Scientist: How does an antibody grip a helical surface that mixes arginines with hydrophobic side chains? The target is a DNA-binding MarR family transcriptional regulator from Actinomycetes.

Target: MVARGPDPTTERGDPSGARVLTEVVTRLRRALRTSIRSDDRWESLPMARVEVLLALREHQSVRVGELATLLQLAANTMSGLVQALVETGLVTRRSDPTDRRVALVGLTGAGRTQLADWERAHQQRIGDALGRLPAAEQATIREALPALDRLVEHLANPDTEVDG

Starting antibody Fv: VH: QVQLQQSGAELARPGASVKLSCKASGYDFTDHDINWVKQRTGQGLEWIGEIETEDDRTYYNEKFKGKATLTADKSSSTAYMQLSSLTSEDSAVYFCTRDDGFFFFFDDPFAYWGQGTLVTVSA VL: QAVVTQESALTTSPGETVTLTCRSSTGAVAAMYEVNWVQEKPDHLFTGLIGGFLQRLPGVPARFSGSLIGDKAALTITGAQTEDEAIYFCALDSNKDAVFGGGTKLTVL

Colleague: It must satisfy charges while covering nonpolar surface. All structures and binding changes here are computed, not measured. Numbering is sequential along each chain. Residues marked heavy or light are the antibody's; the rest are the target's. Each round edits the template, the best design so far.

Scientist: What about heavy Asp31 to Ile, Tyr59 to Glu and Phe104 to Ile, one in each heavy CDR?

Colleague: The calculation disfavors them. In the template, heavy Asp31's backbone hydrogen-bonds to Arg30, heavy Tyr59 rests on Arg37, and heavy Phe104 against Arg29 and Leu32. The variant has no reliable placement, leaving its contacts unknown.

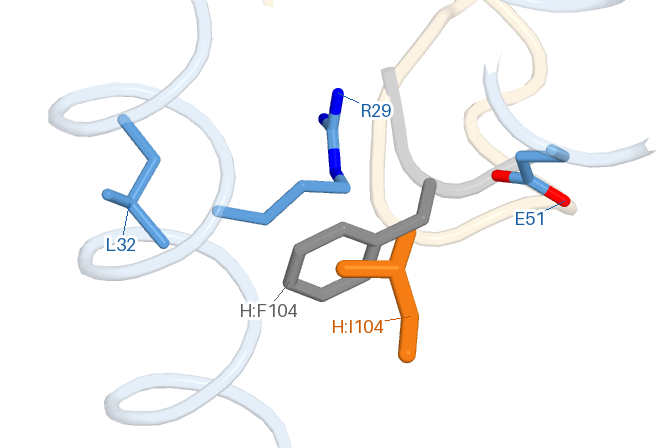
Heavy Phe104 to Ile near Arg29, Leu32 and Glu51, with the old side chain gray, the new orange and target residues blue. Each close-up shows one of several predicted models, with close polar atoms joined by dashes; some don't hold up in repeat predictions, and the text doesn't count them.

Scientist: And heavy Thr30 to Trp, Glu50 to Leu and Phe104 to Gly?

Colleague: That scores far below the template, without a dependable pose. Leucine cannot reproduce heavy Glu50's salt bridges to Arg33 and Arg37, and glycine may loosen CDR-H3. Heavy Thr30 had bonded to Arg30 through its backbone.

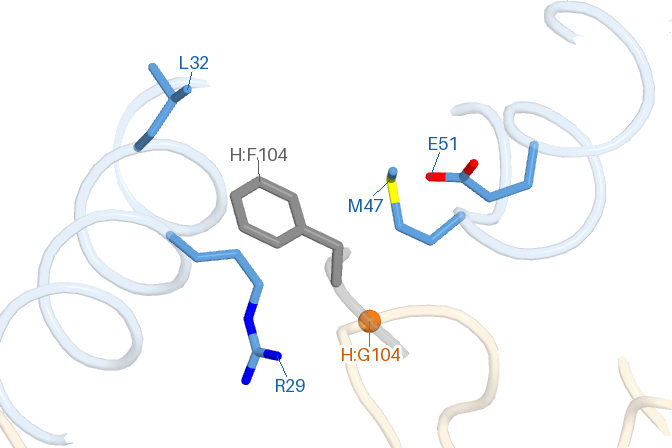
Heavy Phe104 to Gly near Arg29, Leu32, Met47 and Glu51.

Scientist: Heavy Arg57 to Gly and Asp107 to Trp, with light Glu34 to Gly?

Colleague: The predicted effect is strongly negative. Heavy Arg57 lay against Thr34, heavy Asp107 paired with Arg29 and Arg33, and light Glu34 bonded to the Met47 and Ala48 backbone. Losing both carboxylates plausibly hurts, though the new pose is uncertain.

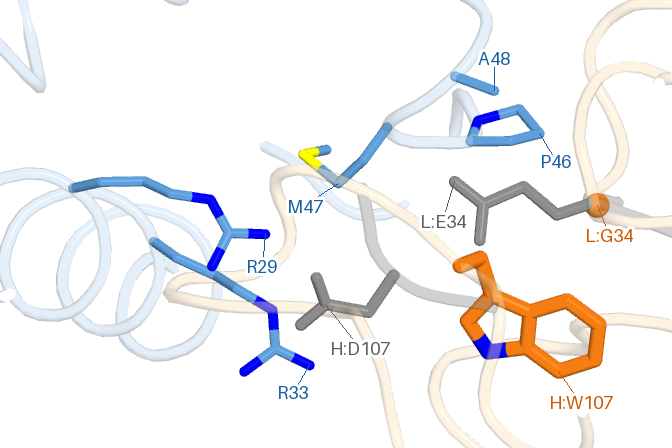
Light Glu34 to Gly and heavy Asp107 to Trp, overlaid on the template's pose, near Arg29, Arg33, Pro46, Met47 and Ala48.

Scientist: Heavy Glu54 to Asp in CDR-H2, with Gly101 to Pro and Phe104 to Leu in CDR-H3?

Colleague: These are predicted to boost binding, and all enter the template. The shorter acid switches from Arg27 to Arg30. Heavy Leu104 gives up Leu32 but keeps its backbone bonds to Arg29 and Glu51. Proline only grazes Arg29, but may stiffen the loop. No edit earns individual credit.

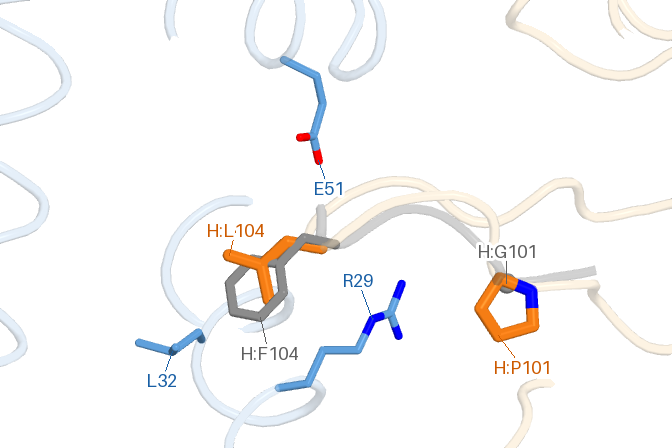
Heavy Phe104 to Leu and Gly101 to Pro near Arg29, Leu32 and Glu51.

Scientist: Heavy Glu52 to Val and Asp54 to Asn, plus light Phe53 to Val?

Colleague: They are strongly disfavored, and no trustworthy pose emerges. The heavy edits neutralize partners of Arg30, Arg33 and Arg37, while the light edit removes a ring lying against Ala48, Glu51 and Leu73.

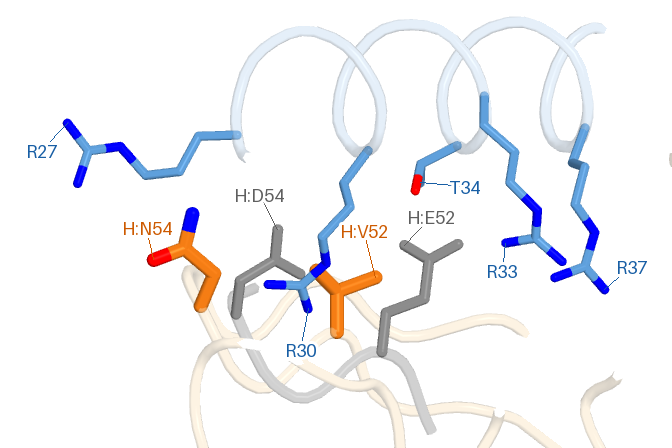
Heavy Glu52 to Val and Asp54 to Asn near Arg27, Arg30, Arg33, Thr34 and Arg37.

Scientist: Heavy Asp31 to Gly and His32 to Ser, with light Asn95 to Ser in CDR-L3?

Colleague: Predicted binding falls sharply. Light Ser95 keeps Arg37 and adds a hydrogen bond to Ser44, but heavy Gly31 loses its hold on Thr26 and Arg30. Heavy position 32 stays peripheral. Heavy Phe103 also loses its Arg29 bond, suggesting that the disturbance spreads.

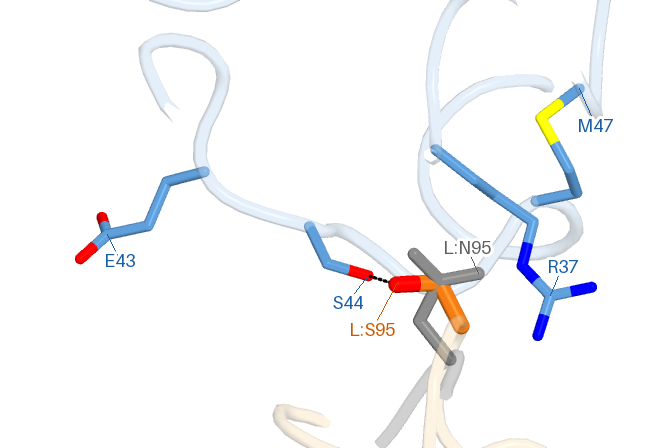
Light Asn95 to Ser near Arg37, Glu43, Ser44 and Met47.

Scientist: Light Phe53 to Leu and Leu54 to Thr in CDR-L2, with Lys96 to Tyr?

Colleague: This scores below the template. The pose shifts: light Leu53 merely brushes Thr77, and light Thr54 trades Leu81 for Leu73. Light Tyr96 still bonds to Arg37's backbone but, being neutral, forfeits the Glu43 salt bridge.

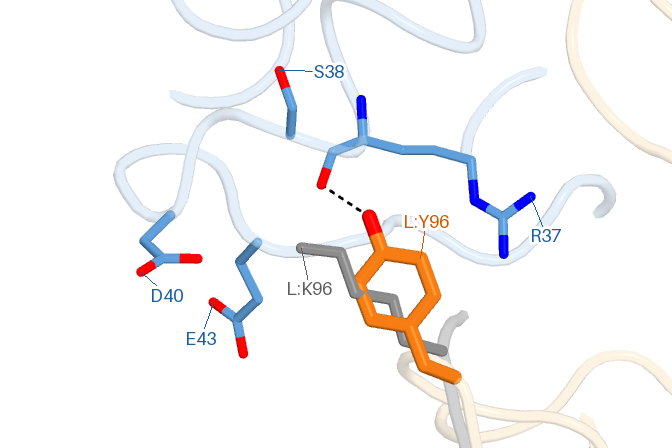
Light Lys96 to Tyr near Arg37, Ser38, Asp40 and Glu43.

Scientist: Heavy Glu52 to Trp, with light Ala31 to Val and Met32 to Phe in CDR-L1?

Colleague: The calculation strongly disfavors them and finds no convincing pose. Both light residues only skimmed the target, whereas heavy Glu52 engaged Arg33, Thr34 and Arg37, making its loss the likelier cause.

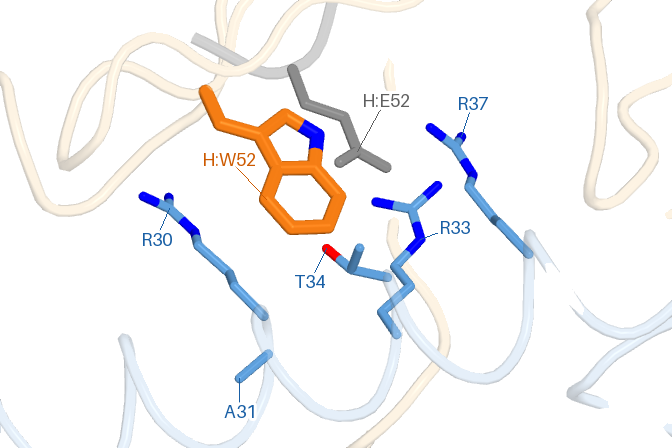
Heavy Glu52 to Trp near Arg30, Ala31, Arg33, Thr34 and Arg37.

Scientist: Heavy Asp31 to Asn and Phe106 to Val, with light Asn95 to Leu?

Colleague: The predicted effect is positive, so the template takes all three. Light Leu95 keeps Arg37 and reaches Trp42 and Met47. Heavy Val106 adds Ala48 alongside Met47, and heavy Asn31 preserves Thr26 and Arg30. Better nonpolar packing may outweigh the Arg33 salt bridges lost by heavy Asp33 and Glu52.

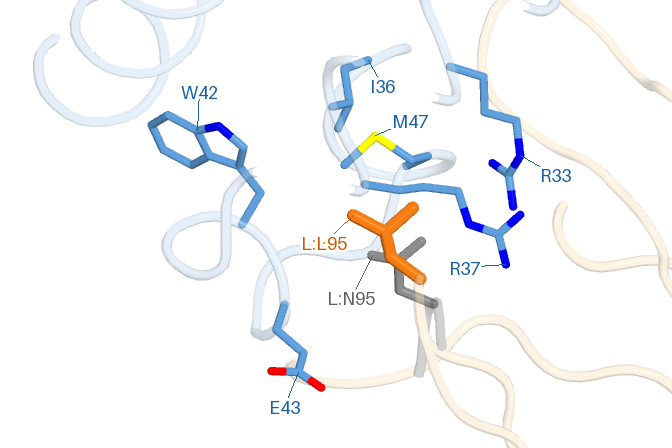
Light Asn95 to Leu near Arg33, Ile36, Arg37, Trp42, Glu43 and Met47.

Scientist: Heavy Phe105 to Ile in CDR-H3, with light Val29 to Phe and Leu54 to Phe?

Colleague: These are predicted to diminish binding. Heavy Ile105 finds Leu32 and His122 but loses Met47, Trp118 and the backbone bond to Glu51, perhaps fitting less well than a flat ring. Light Phe29 makes no lasting contact, and light Phe54 stays on Thr77.

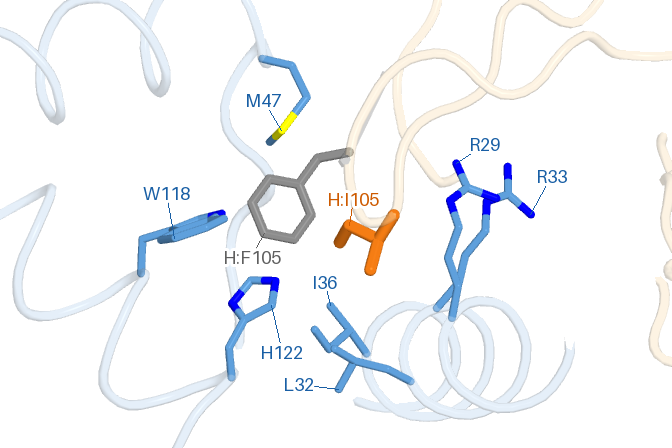
Heavy Phe105 to Ile near Arg29, Leu32, Arg33, Ile36, Met47, Trp118 and His122.

Scientist: Heavy Glu52 to Phe and Phe105 to Met, with light Leu95 to Tyr?

Colleague: The variant scores far lower. Heavy Phe52 still touches Thr34 but can neither hydrogen-bond to it nor salt-bridge Arg37. Heavy Met105 loses Ile36, and light Tyr95, possibly too bulky, loses its backbone bond to Arg37.

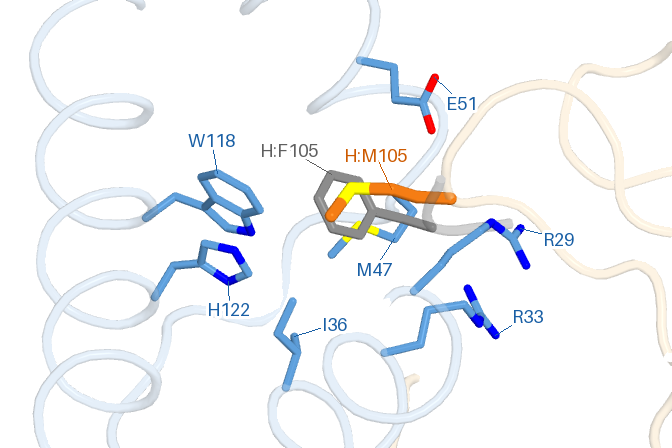
Heavy Phe105 to Met near Arg29, Arg33, Ile36, Met47, Glu51, Trp118 and His122.

Scientist: Light Val29 to Ile, Leu54 to Asn and Lys96 to Arg?

Colleague: The predicted effect is markedly negative. Light Arg96 keeps the charge yet loses the template's Asp40 salt bridge. Light Asn54 gains a hydrogen bond to Thr77, and light Ile29 remains marginal. These contacts hardly explain so large a drop.

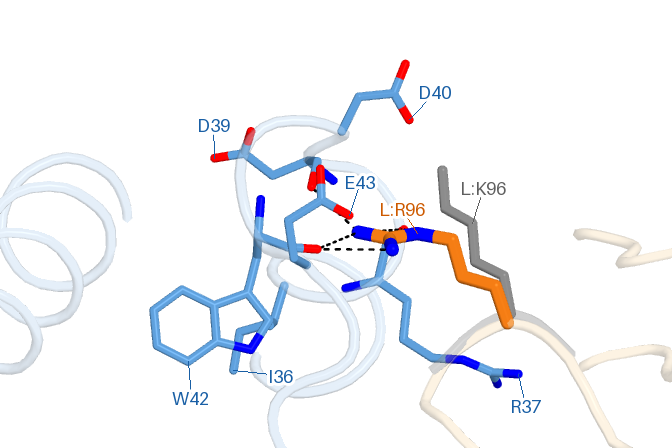
Light Lys96 to Arg near Ile36, Arg37, Asp39, Asp40, Trp42 and Glu43.

Scientist: Heavy Thr53 to Asn, Pro101 to Val and Phe105 to His?

Colleague: They are disfavored by the calculation. Heavy His105 hydrogen-bonds to Glu51 but abandons Ile36 and Trp118, so a polar ring seems a poor substitute. Heavy Val101 settles against Arg29, while heavy position 53 still only grazes Arg30.

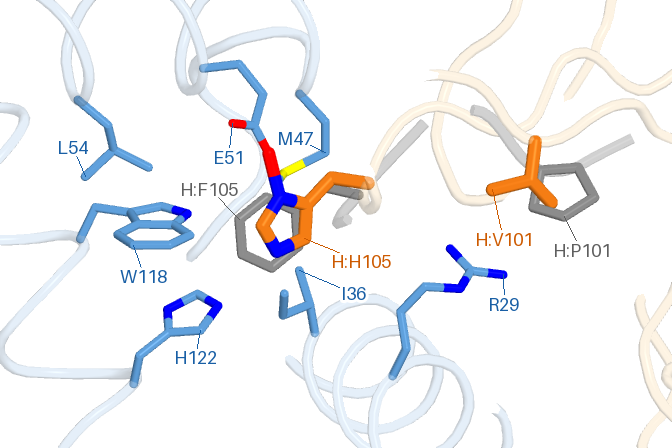
Heavy Phe105 to His and Pro101 to Val near Arg29, Ile36, Met47, Glu51, Leu54, Trp118 and His122.

Scientist: Heavy Asn31 to Glu and Phe102 to Gly, with light Ala31 to Asn?

Colleague: Binding is predicted to diminish greatly. The edited residues' contacts change little, but heavy Thr30, Phe103 and Phe105 lose backbone bonds to Arg30, Arg29 and Glu51, respectively. Glycine may make CDR-H3 too flexible.

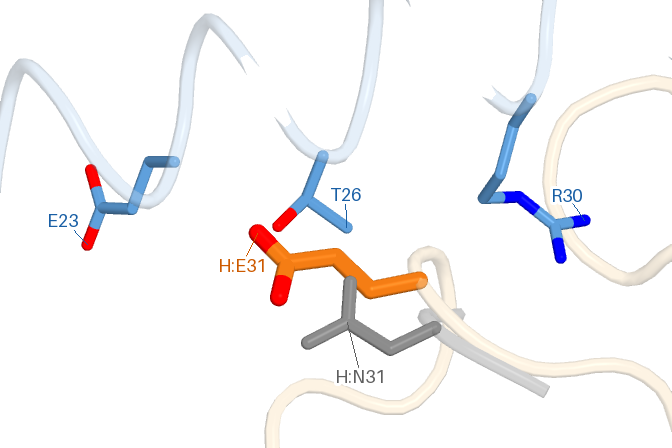
Heavy Asn31 to Glu near Glu23, Thr26 and Arg30.

Scientist: Heavy Thr53 to Asp, with light Ala30 to Glu and Ala31 to Leu?

Colleague: This lands far below the template in the calculation. Light Glu30 sits near Glu87, probably repelling it, and its backbone bond to Arg49 passes to light Leu31, which contacts Ala84 and Thr88. Heavy Asp53 gains no salt bridge.

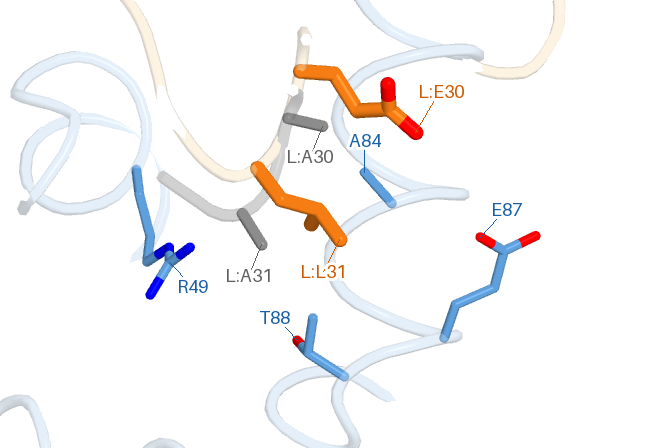
Light Ala31 to Leu and Ala30 to Glu near Arg49, Ala84, Glu87 and Thr88.

Scientist: Which design comes out best?

Colleague: The one with heavy Asn31, Asp54, Pro101, Leu104 and Val106, plus light Leu95. It scores far above the start, with a moderately confident predicted interface.

Its sequence: VH: QVQLQQSGAELARPGASVKLSCKASGYDFTNHDINWVKQRTGQGLEWIGEIETDDDRTYYNEKFKGKATLTADKSSSTAYMQLSSLTSEDSAVYFCTRDDPFFLFVDDPFAYWGQGTLVTVSA VL: QAVVTQESALTTSPGETVTLTCRSSTGAVAAMYEVNWVQEKPDHLFTGLIGGFLQRLPGVPARFSGSLIGDKAALTITGAQTEDEAIYFCALDSLKDAVFGGGTKLTVL

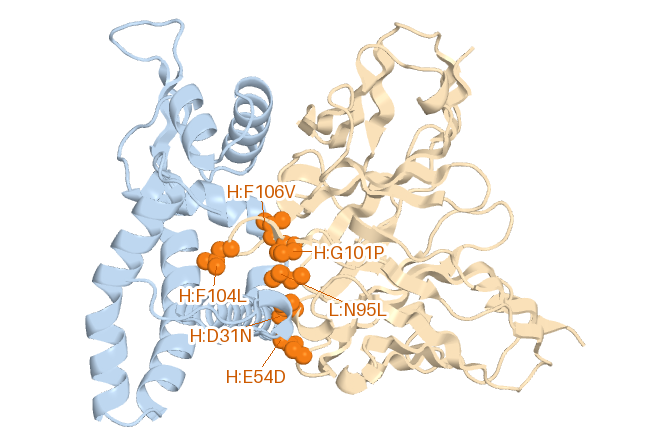
The final complex, target pale blue and binder pale orange, with side chains that differ from the start as orange spheres.

Scientist: So what does this target want?

Colleague: The predictions favor carboxylates at heavy 33, 50, 52, 54 and 107, facing Arg29, Arg30, Arg33 and Arg37, and a CDR-H3 backbone bonded to Arg29, Arg33 and Glu51. They favor phenylalanine at heavy 105 against Ile36, Met47 and Trp118, and at light 53 beside Ala48 and Leu73. Medium-sized aliphatic side chains suit heavy 104 and 106 and light 95, while light Glu34 bonds to target backbone and light Lys96 meets Asp40. Since edits came in groups, individual preferences are inferences, but the predictions argue against hydrophobic replacements for heavy Glu52, new glycines in the binding loops, and an acid near Glu87.